# A nanobody on the helices and loops of an MGMT family protein

The surface covered here joins a helix bearing glutamates and leucines, a second short helical stretch, and the neighboring loops. It belongs to an MGMT family protein from Bacillota, and the binder is a nanobody. All structures and binding outcomes below come from computation, not measurement.

Target sequence: MEPKNPSEPSFAQRVEEALLQVPPGRVVTYGGLALLAGRPRAARAVGMLMARNPYGELLPCHRVVSASGELSSRSFRQEQARRLRAEGVEVVDFHVDLSRYGWDGRSRS

Starting nanobody: EVQLVESGGGLVQTGDSLRLSCAASGSILSGNTVAWFRQAPGKQRELVARVTSDGTTDYADFAKVRFTISRDTAKQTVYLQMSSLRPEDTAVYYCAVDENFVSYWGQGTQVTVSS

A model of the two together, with the target as the first chain:
Amino acid sequence: MEPKNPSEPSFAQRVEEALLQVPPGRVVTYGGLALLAGRPRAARAVGMLMARNPYGELLPCHRVVSASGELSSRSFRQEQARRLRAEGVEVVDFHVDLSRYGWDGRSRS
Amino acid sequence: EVQLVESGGGLVQTGDSLRLSCAASGSILSGNTVAWFRQAPGKQRELVARVTSDGTTDYADFAKVRFTISRDTAKQTVYLQMSSLRPEDTAVYYCAVDENFVSYWGQGTQVTVSS
């Protein structure tokens, strides 16, 4: 029997699933992703996962910002800003206004 | 150890169809996001098609009508079916998988479409 249980997603898979739900033109924080993934205090763990692939094109990592709305790393933030602006997000000094562009997940419950 | 091996590339004529395969070691294609990218000479690598962990597919505009991505988890293989090939599709095609936010890439397979 495989040690992994494929019917139960890992934390990393839950973060991926949450990230894929963020619509174009919206952003989420590391803490927001942690909450959506079921570990609301795990913002740093989300950050560590995403640091593995900051330029990732398989997942929309460019839509993730800090709690203050600041773009990610110095090496990626120019490209991140470009991708966000292409989706209609206003980026000023590598900062996004979370009151305008923040996405809190689905509220269908 | 993660290995991705692309195959099925080659020289074809405009209008031909071609199926690319990407064989993966272990079970990495189960429940992970998988994609095909391509890189033409002098151009940046670009997404062709993606199938996400939940099975949703996404295509670049140039691929939406002509290409189909599919996954066979039993064989741990992902496919790119390409139809109506054009010279502009000439590129090295790479498969990639994202497992726990780590990306693994194959070495690529060359597709050349003659006019």
């Amino acid at each position: 029997m495989e040690p992994k249980n494929p019917s139960e997603p890992s934390f990393a898979q839950r973060v991926e699933e949450a990230l894929l739900q963020v619509p174009p033109g919206r952003v989420v924080t590391y803490g927001g992703l942690a909450l959506l993934a079921g570990r609301p205090r795990a913002a740093r763990a989300v950050g560590m996962l995403m640091a593995r692939n900051p330029y990732g094109e398989l997942l929309p990592c460019h839509r993730v910002v800090s709690a203050s709305g600041e773009l990610s790393s110095r090496s990626f933030r120019q490209e991140q800003a470009r991708r966000l602006r292409a989706e209609g997000v206003e980026v000023v000094d590598f900062h996004v206004d979370l009151s305008r562009y923040g996405w809190d997940g689905r509220s269908r419950s | 150890e993660v290995q991705l091996v692309e195959s099925g590339g080659g020289l074809v004529q405009t209008g031909d169809s071609l199926r690319l395969s990407c064989a993966a070691s272990g079970s990495i294609l189960s429940g992970n996001t998988v994609a095909w990218f391509r890189q033409a000479p002098g151009k940046q690598r670009e997404l062709v098609a993606r199938v996400t962990s939940d099975g949703t597919t996404d295509y670049a505009d140039f691929a939406k009508v002509r290409f189909t991505i599919s996954r066979d988890t039993a064989k741990q293989t992902v496919y790119l079916q390409m139809s109506s090939l054009r010279p502009e599709d000439t590129a090295v095609y790479y498969c990639a998988v994202d497992e726990n936010f780590v990306s693994y890439w194959g070495q690529g397979t060359q597709v050349t479409v003659s006019s």

Numbering runs sequentially along each chain, without an antibody scheme. Each design adds substitutions to the parent sequence, meaning the best one so far.

## CDR3 and its neighboring loops

Is binding enhanced by V97Q with F101Y? No, it is predicted to be diminished, and no reliable pose emerges. In the parent, Val97 only grazes the target's Leu58, while Phe101 nestles among its Val15, Glu16, Leu19, Leu49, Met50 and Leu59. A hydroxyl may suit that largely oily pocket poorly, though the glutamine could also be responsible.

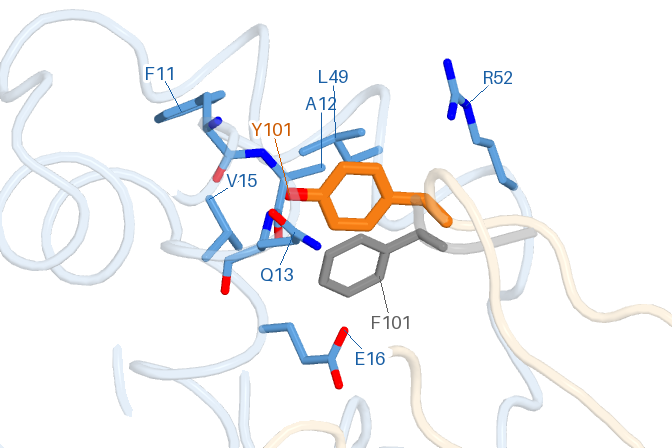
F101Y is overlaid on the parent's pose near the target's Val15, Glu16 and Leu49, with the old side chain gray, the new one orange and target residues blue. Throughout, dashed lines are the polar contacts of just the one model drawn; some don't hold up in repeat predictions, and the text doesn't count them.

Does the nanobody hold on as well with T52S and D98S? Yes, and far better in the model. In CDR3, Asp98 lies against the target's Leu58 and Leu59, whereas Ser98 keeps Leu58 and hydrogen bonds to Glu16. Removing a negative charge near leucines and a glutamate plausibly helps. In CDR2, position 52 eases off the target's Leu20, Arg50 now rests against it, and Ser53 bonds to the target's Glu17. This becomes the parent sequence.

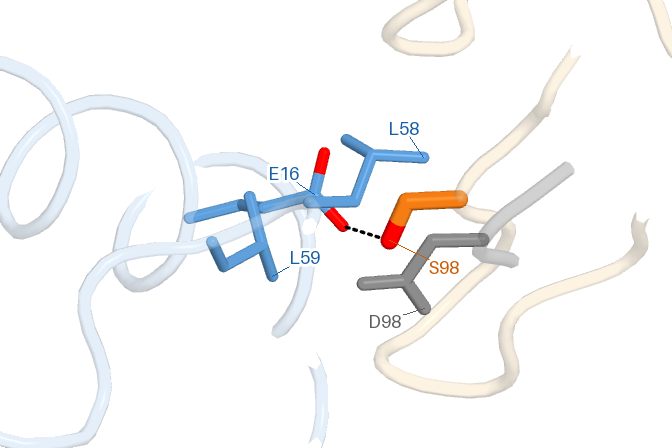
D98S is shown with the target's Glu16, Leu58 and Leu59.

Should G31A with S53T keep, gain or lose binding? It is likely to keep it. CDR1's backbone hydrogen bond from position 31 to the target's Gln13 fades, as does position 53's bond to Glu17, while the binder's Thr33 picks up the target's Leu20. Neither bond seems essential, and the parent stays.

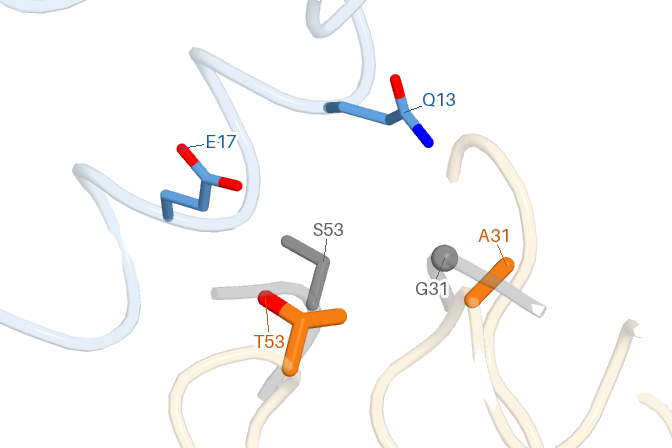
S53T and G31A are shown with the target's Gln13 and Glu17.

Gain, loss or no change from F101G with S103I? A large predicted loss, with no dependable pose. Glycine would leave the pocket around Phe101 empty, and isoleucine cannot make Ser103's side-chain hydrogen bond to the target's Asn53. Either could matter.

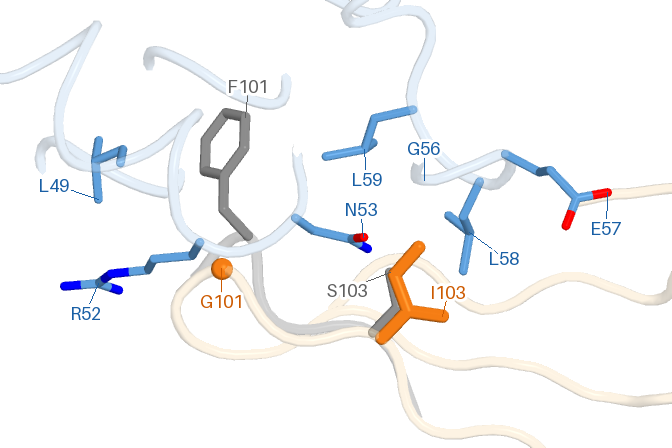
F101G and S103I are overlaid on the parent's pose near the target's Leu49, Asn53 and Leu59.

## Along the acidic helix

With S53N and S98Y, is binding tightened or loosened? Greatly loosened, by the look of the model, which cannot place the binder with confidence. The parent's two serines bond to the target's Glu17 and Glu16, respectively. Since position 53 tolerates threonine, crowding by the bulky tyrosine is the likelier cause.

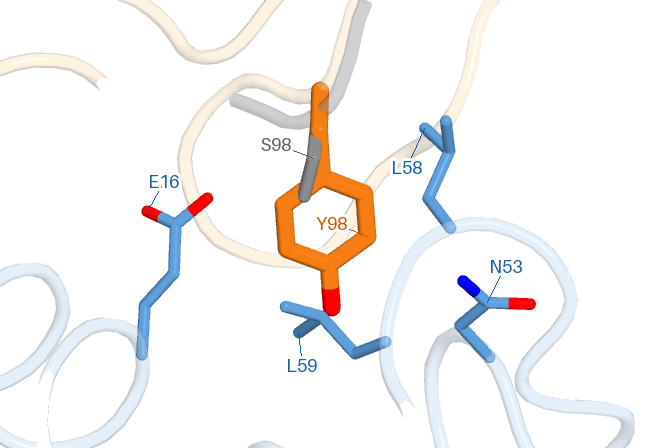
S98Y is shown with the target's Glu16, Asn53 and Leu58.

Is binding enhanced by S53R, T56I and S103T? Yes, the prediction improves. Arg53 gives up the target's Glu17 to reach its Ser7 backbone, Pro9 and Gln13, while the binder's Ser52 and Asp54 backbone take over bonding to Glu17. Position 56, previously without a steady partner, meets the target's Gln21. Thr103 retains the bond to the target's Asn53 and adds contact with Leu58. The broader footprint may explain the gain, and all three carry forward.

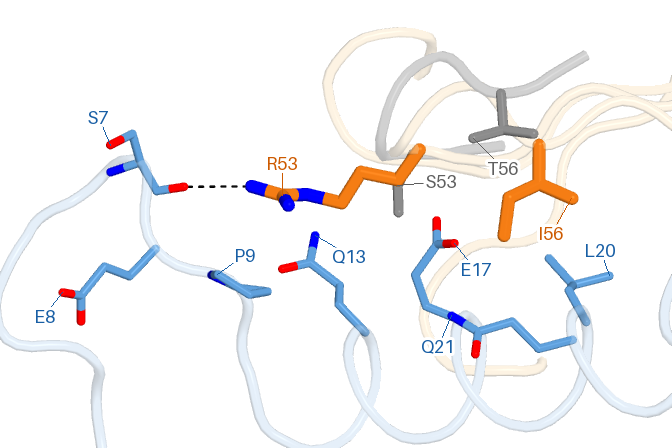
S53R and T56I are shown with the target's Ser7, Pro9, Gln13 and Gln21.

Does a design with T33Y, A35L and V102Q hold on as well? No, it is expected to hold far less well, and its pose is uncertain. The parent's Thr33 bonds to the target's Glu16 and touches Leu20 and Leu58, Ala35 also meets Leu58, and Val102 leans on the target's Arg52. Larger side chains may not fit around Leu58.

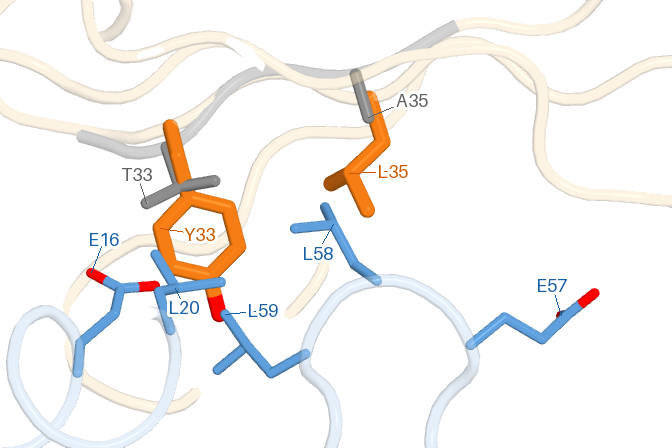
T33Y and A35L are overlaid on the parent's pose near the target's Glu16, Leu20 and Leu58.

Would D54G with E99V keep, gain or lose binding? It is likely to gain. Asp54 puts a negative charge beside the target's Glu17, and glycine preserves the backbone hydrogen bond without that presumed repulsion. The binder's Ile56 also gains the target's Leu20. Position 99 makes no steady contact before or after, although it too sheds an acid. Both substitutions join the parent sequence.

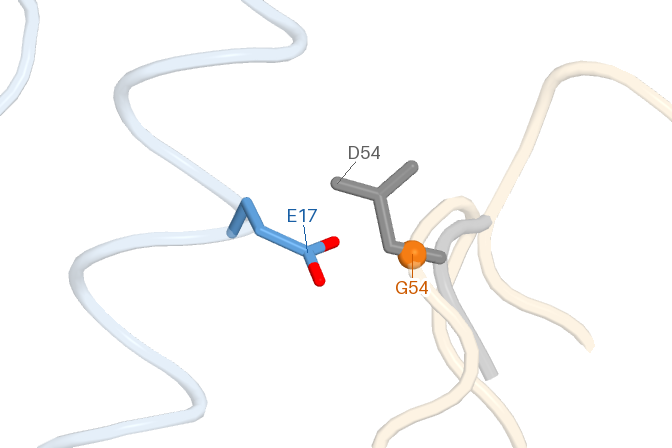
D54G is shown with the target's Glu17.

## The rim at the target's Gln13 and Arg52

Gain, loss or no change from G31Q, N100G and V102K? No real change is predicted. Positions 31 and 100 still bond to the target's Gln13 and Arg52 through their backbones, which probably explains their tolerance. Lys102 only brushes Arg52. Elsewhere, the binder's Thr33 gains the target's Leu59 and Trp105 loses its Glu57. The parent stays.

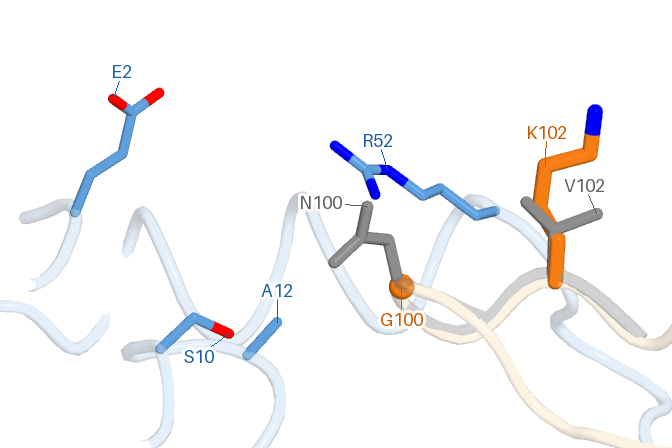
N100G and V102K are shown with the target's Ser10, Ala12 and Arg52.

With S98D and F101G, is binding tightened or loosened? Much loosened, it seems from the model, which finds no convincing pose. Aspartate brings a negative charge back where Ser98 bonds to the target's Glu16, and glycine again strips the ring from the pocket.

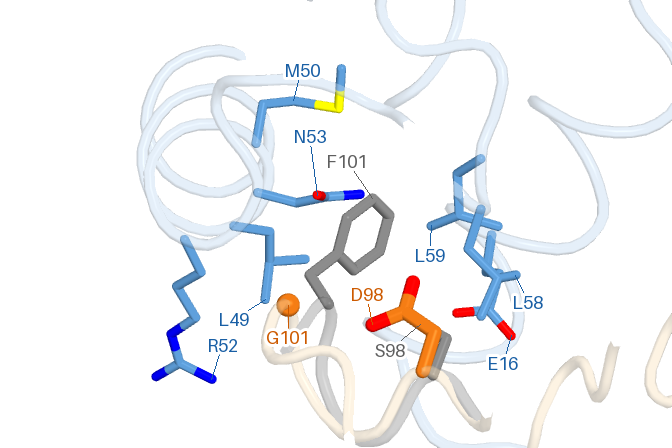
F101G and S98D are overlaid on the parent's pose near the target's Glu16, Met50 and Leu59.

Is binding enhanced by just N100G and V102K? No, it is computed to be essentially unaltered. Gly100 keeps the backbone bond to the target's Arg52, Lys102 loses valine's contact with it, and the binder's Thr33 gains the target's Leu59. Neither substitution is kept.

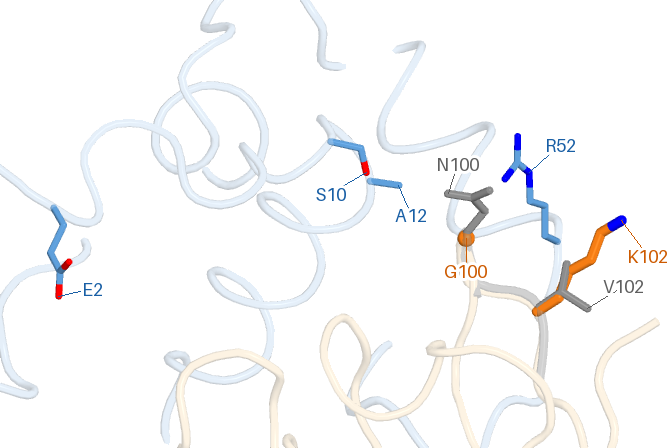
N100G and V102K are shown near the target's Ala12 and Arg52.

Does the nanobody hold on as well with G31Q and V102K? Yes, about as well in the prediction. The backbone bond to the target's Gln13 survives, while position 102 again lets go of Arg52, suggesting that this contact contributes little. The parent is unchanged.

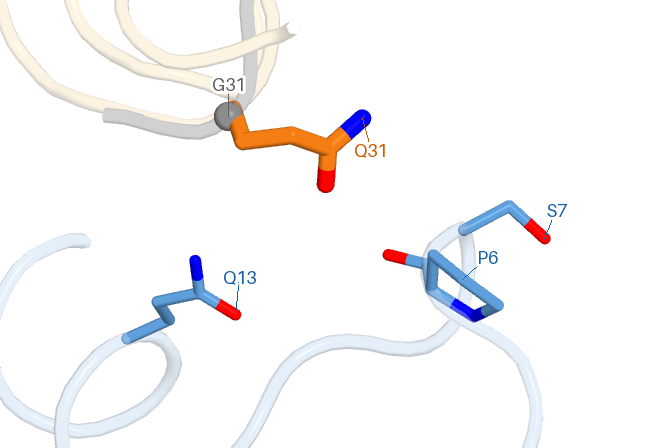
G31Q is shown with the target's Pro6, Ser7 and Gln13.

## The hydrophobic patch and its edges

Are T33I, S98T and F101N expected to keep, gain or lose binding? They are likely to lose a great deal, with no trustworthy pose. Isoleucine lacks the hydroxyl Thr33 offers the target's Glu16, threonine adds bulk where Ser98 meets Leu58, and asparagine is small and polar for Phe101's pocket. Their effects cannot be separated.

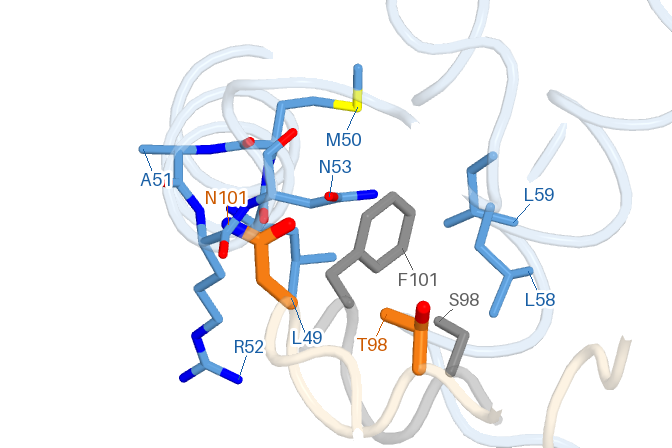
F101N and S98T are overlaid on the parent's pose near the target's Met50, Leu58 and Leu59.

Gain, loss or no change from T57I with N100G? No appreciable change in the model. CDR2's position 57 has no lasting target contact either way, and the bond from position 100 to the target's Arg52 needs only backbone. Neither is carried forward.

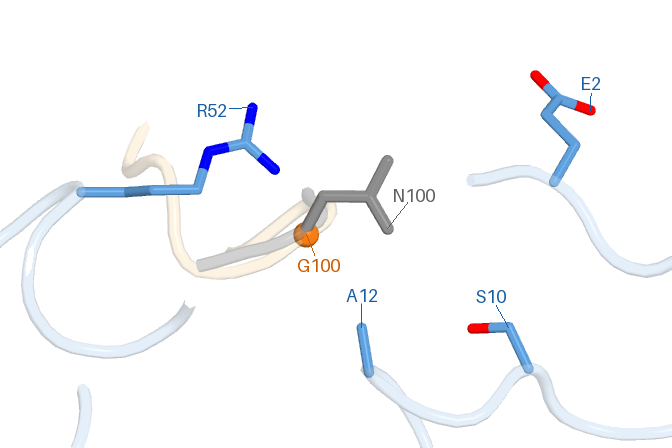
N100G is shown with the target's Ser10, Ala12 and Arg52.

With R50G and F101I, is binding tightened or loosened? Sharply loosened, going by the prediction, and the pose is unresolved. The binder's Arg50 lies against the target's Leu20 and Leu58 and bonds to the Leu58 backbone, a reach glycine lacks. Isoleucine keeps position 101 hydrophobic but may fill the pocket less well than a ring.

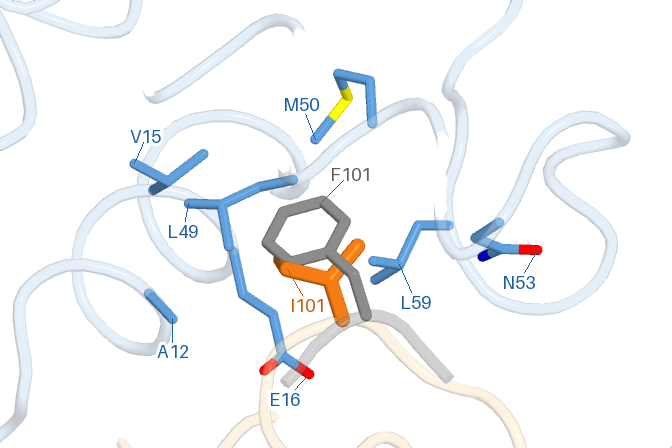
F101I is shown with the target's Val15, Leu49, Met50 and Leu59.

Is binding enhanced by R50K with F101K? No, it is predicted to be greatly diminished, again without a credible pose. Lysine keeps the charge of the binder's Arg50 but not its flat hydrogen-bonding group, and at 101 it would put a charge into a mostly nonpolar pocket.

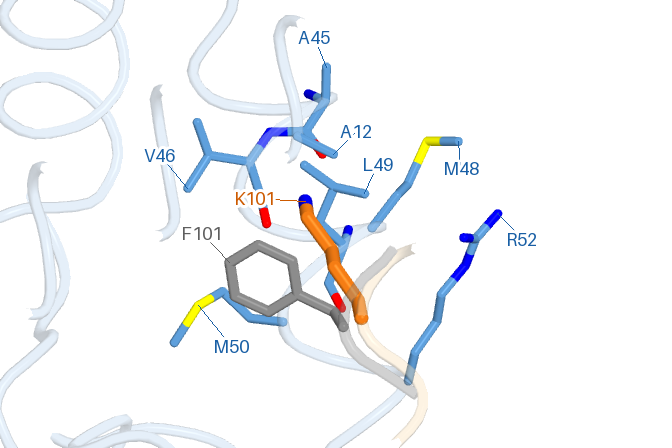
F101K is overlaid on the parent's pose near the target's Leu49, Met50 and Arg52.

## What this surface asks of a binder

The best design carries T52S, S53R, D54G, T56I, D98S, E99V and S103T. It has a confidently modeled interface and is predicted to bind far better than the start.

Final nanobody: EVQLVESGGGLVQTGDSLRLSCAASGSILSGNTVAWFRQAPGKQRELVARVSRGGITDYADFAKVRFTISRDTAKQTVYLQMSSLRPEDTAVYYCAVSVNFVTYWGQGTQVTVSS

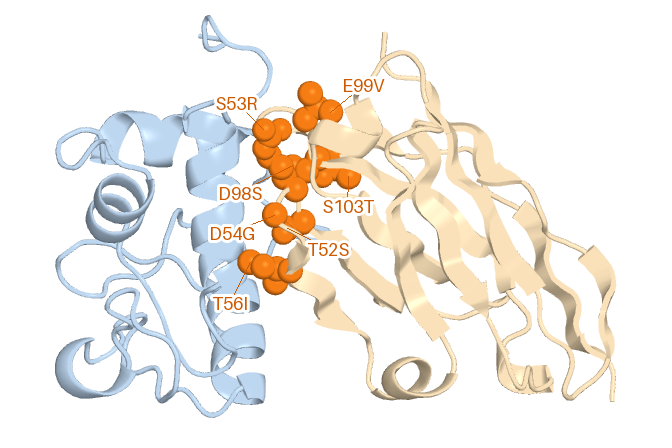
The whole final complex shows the target in pale blue and the binder in pale orange, with side chains that differ from the start as orange spheres.

The predictions favor phenylalanine at binder position 101, against the target's Val15, Leu49, Met50 and Leu59. Every design replacing it fares worse, though none replaces it alone. Around the target's Leu58, they favor compact Thr33, Ala35, Ser98 and Thr103 alongside Arg50, with the hydroxyls at 33 and 98 bonding to the target's Glu16. The framework's Phe37, Arg45 and Trp105 meet the target's Glu57, the arginine through a salt bridge.

In CDR2, the favored combination has Ser52 and the Gly54 backbone bonding to the target's Glu17, a long Arg53 reaching its Ser7 and Pro9, and a hydrophobic Ile56 covering its Leu20 and Gln21. Binder positions 31, 57, 100 and 102 appear forgiving. The models argue against acids near the target's Glu16 and Glu17, added bulk around its Leu58, and small, polar or charged side chains in the phenylalanine pocket.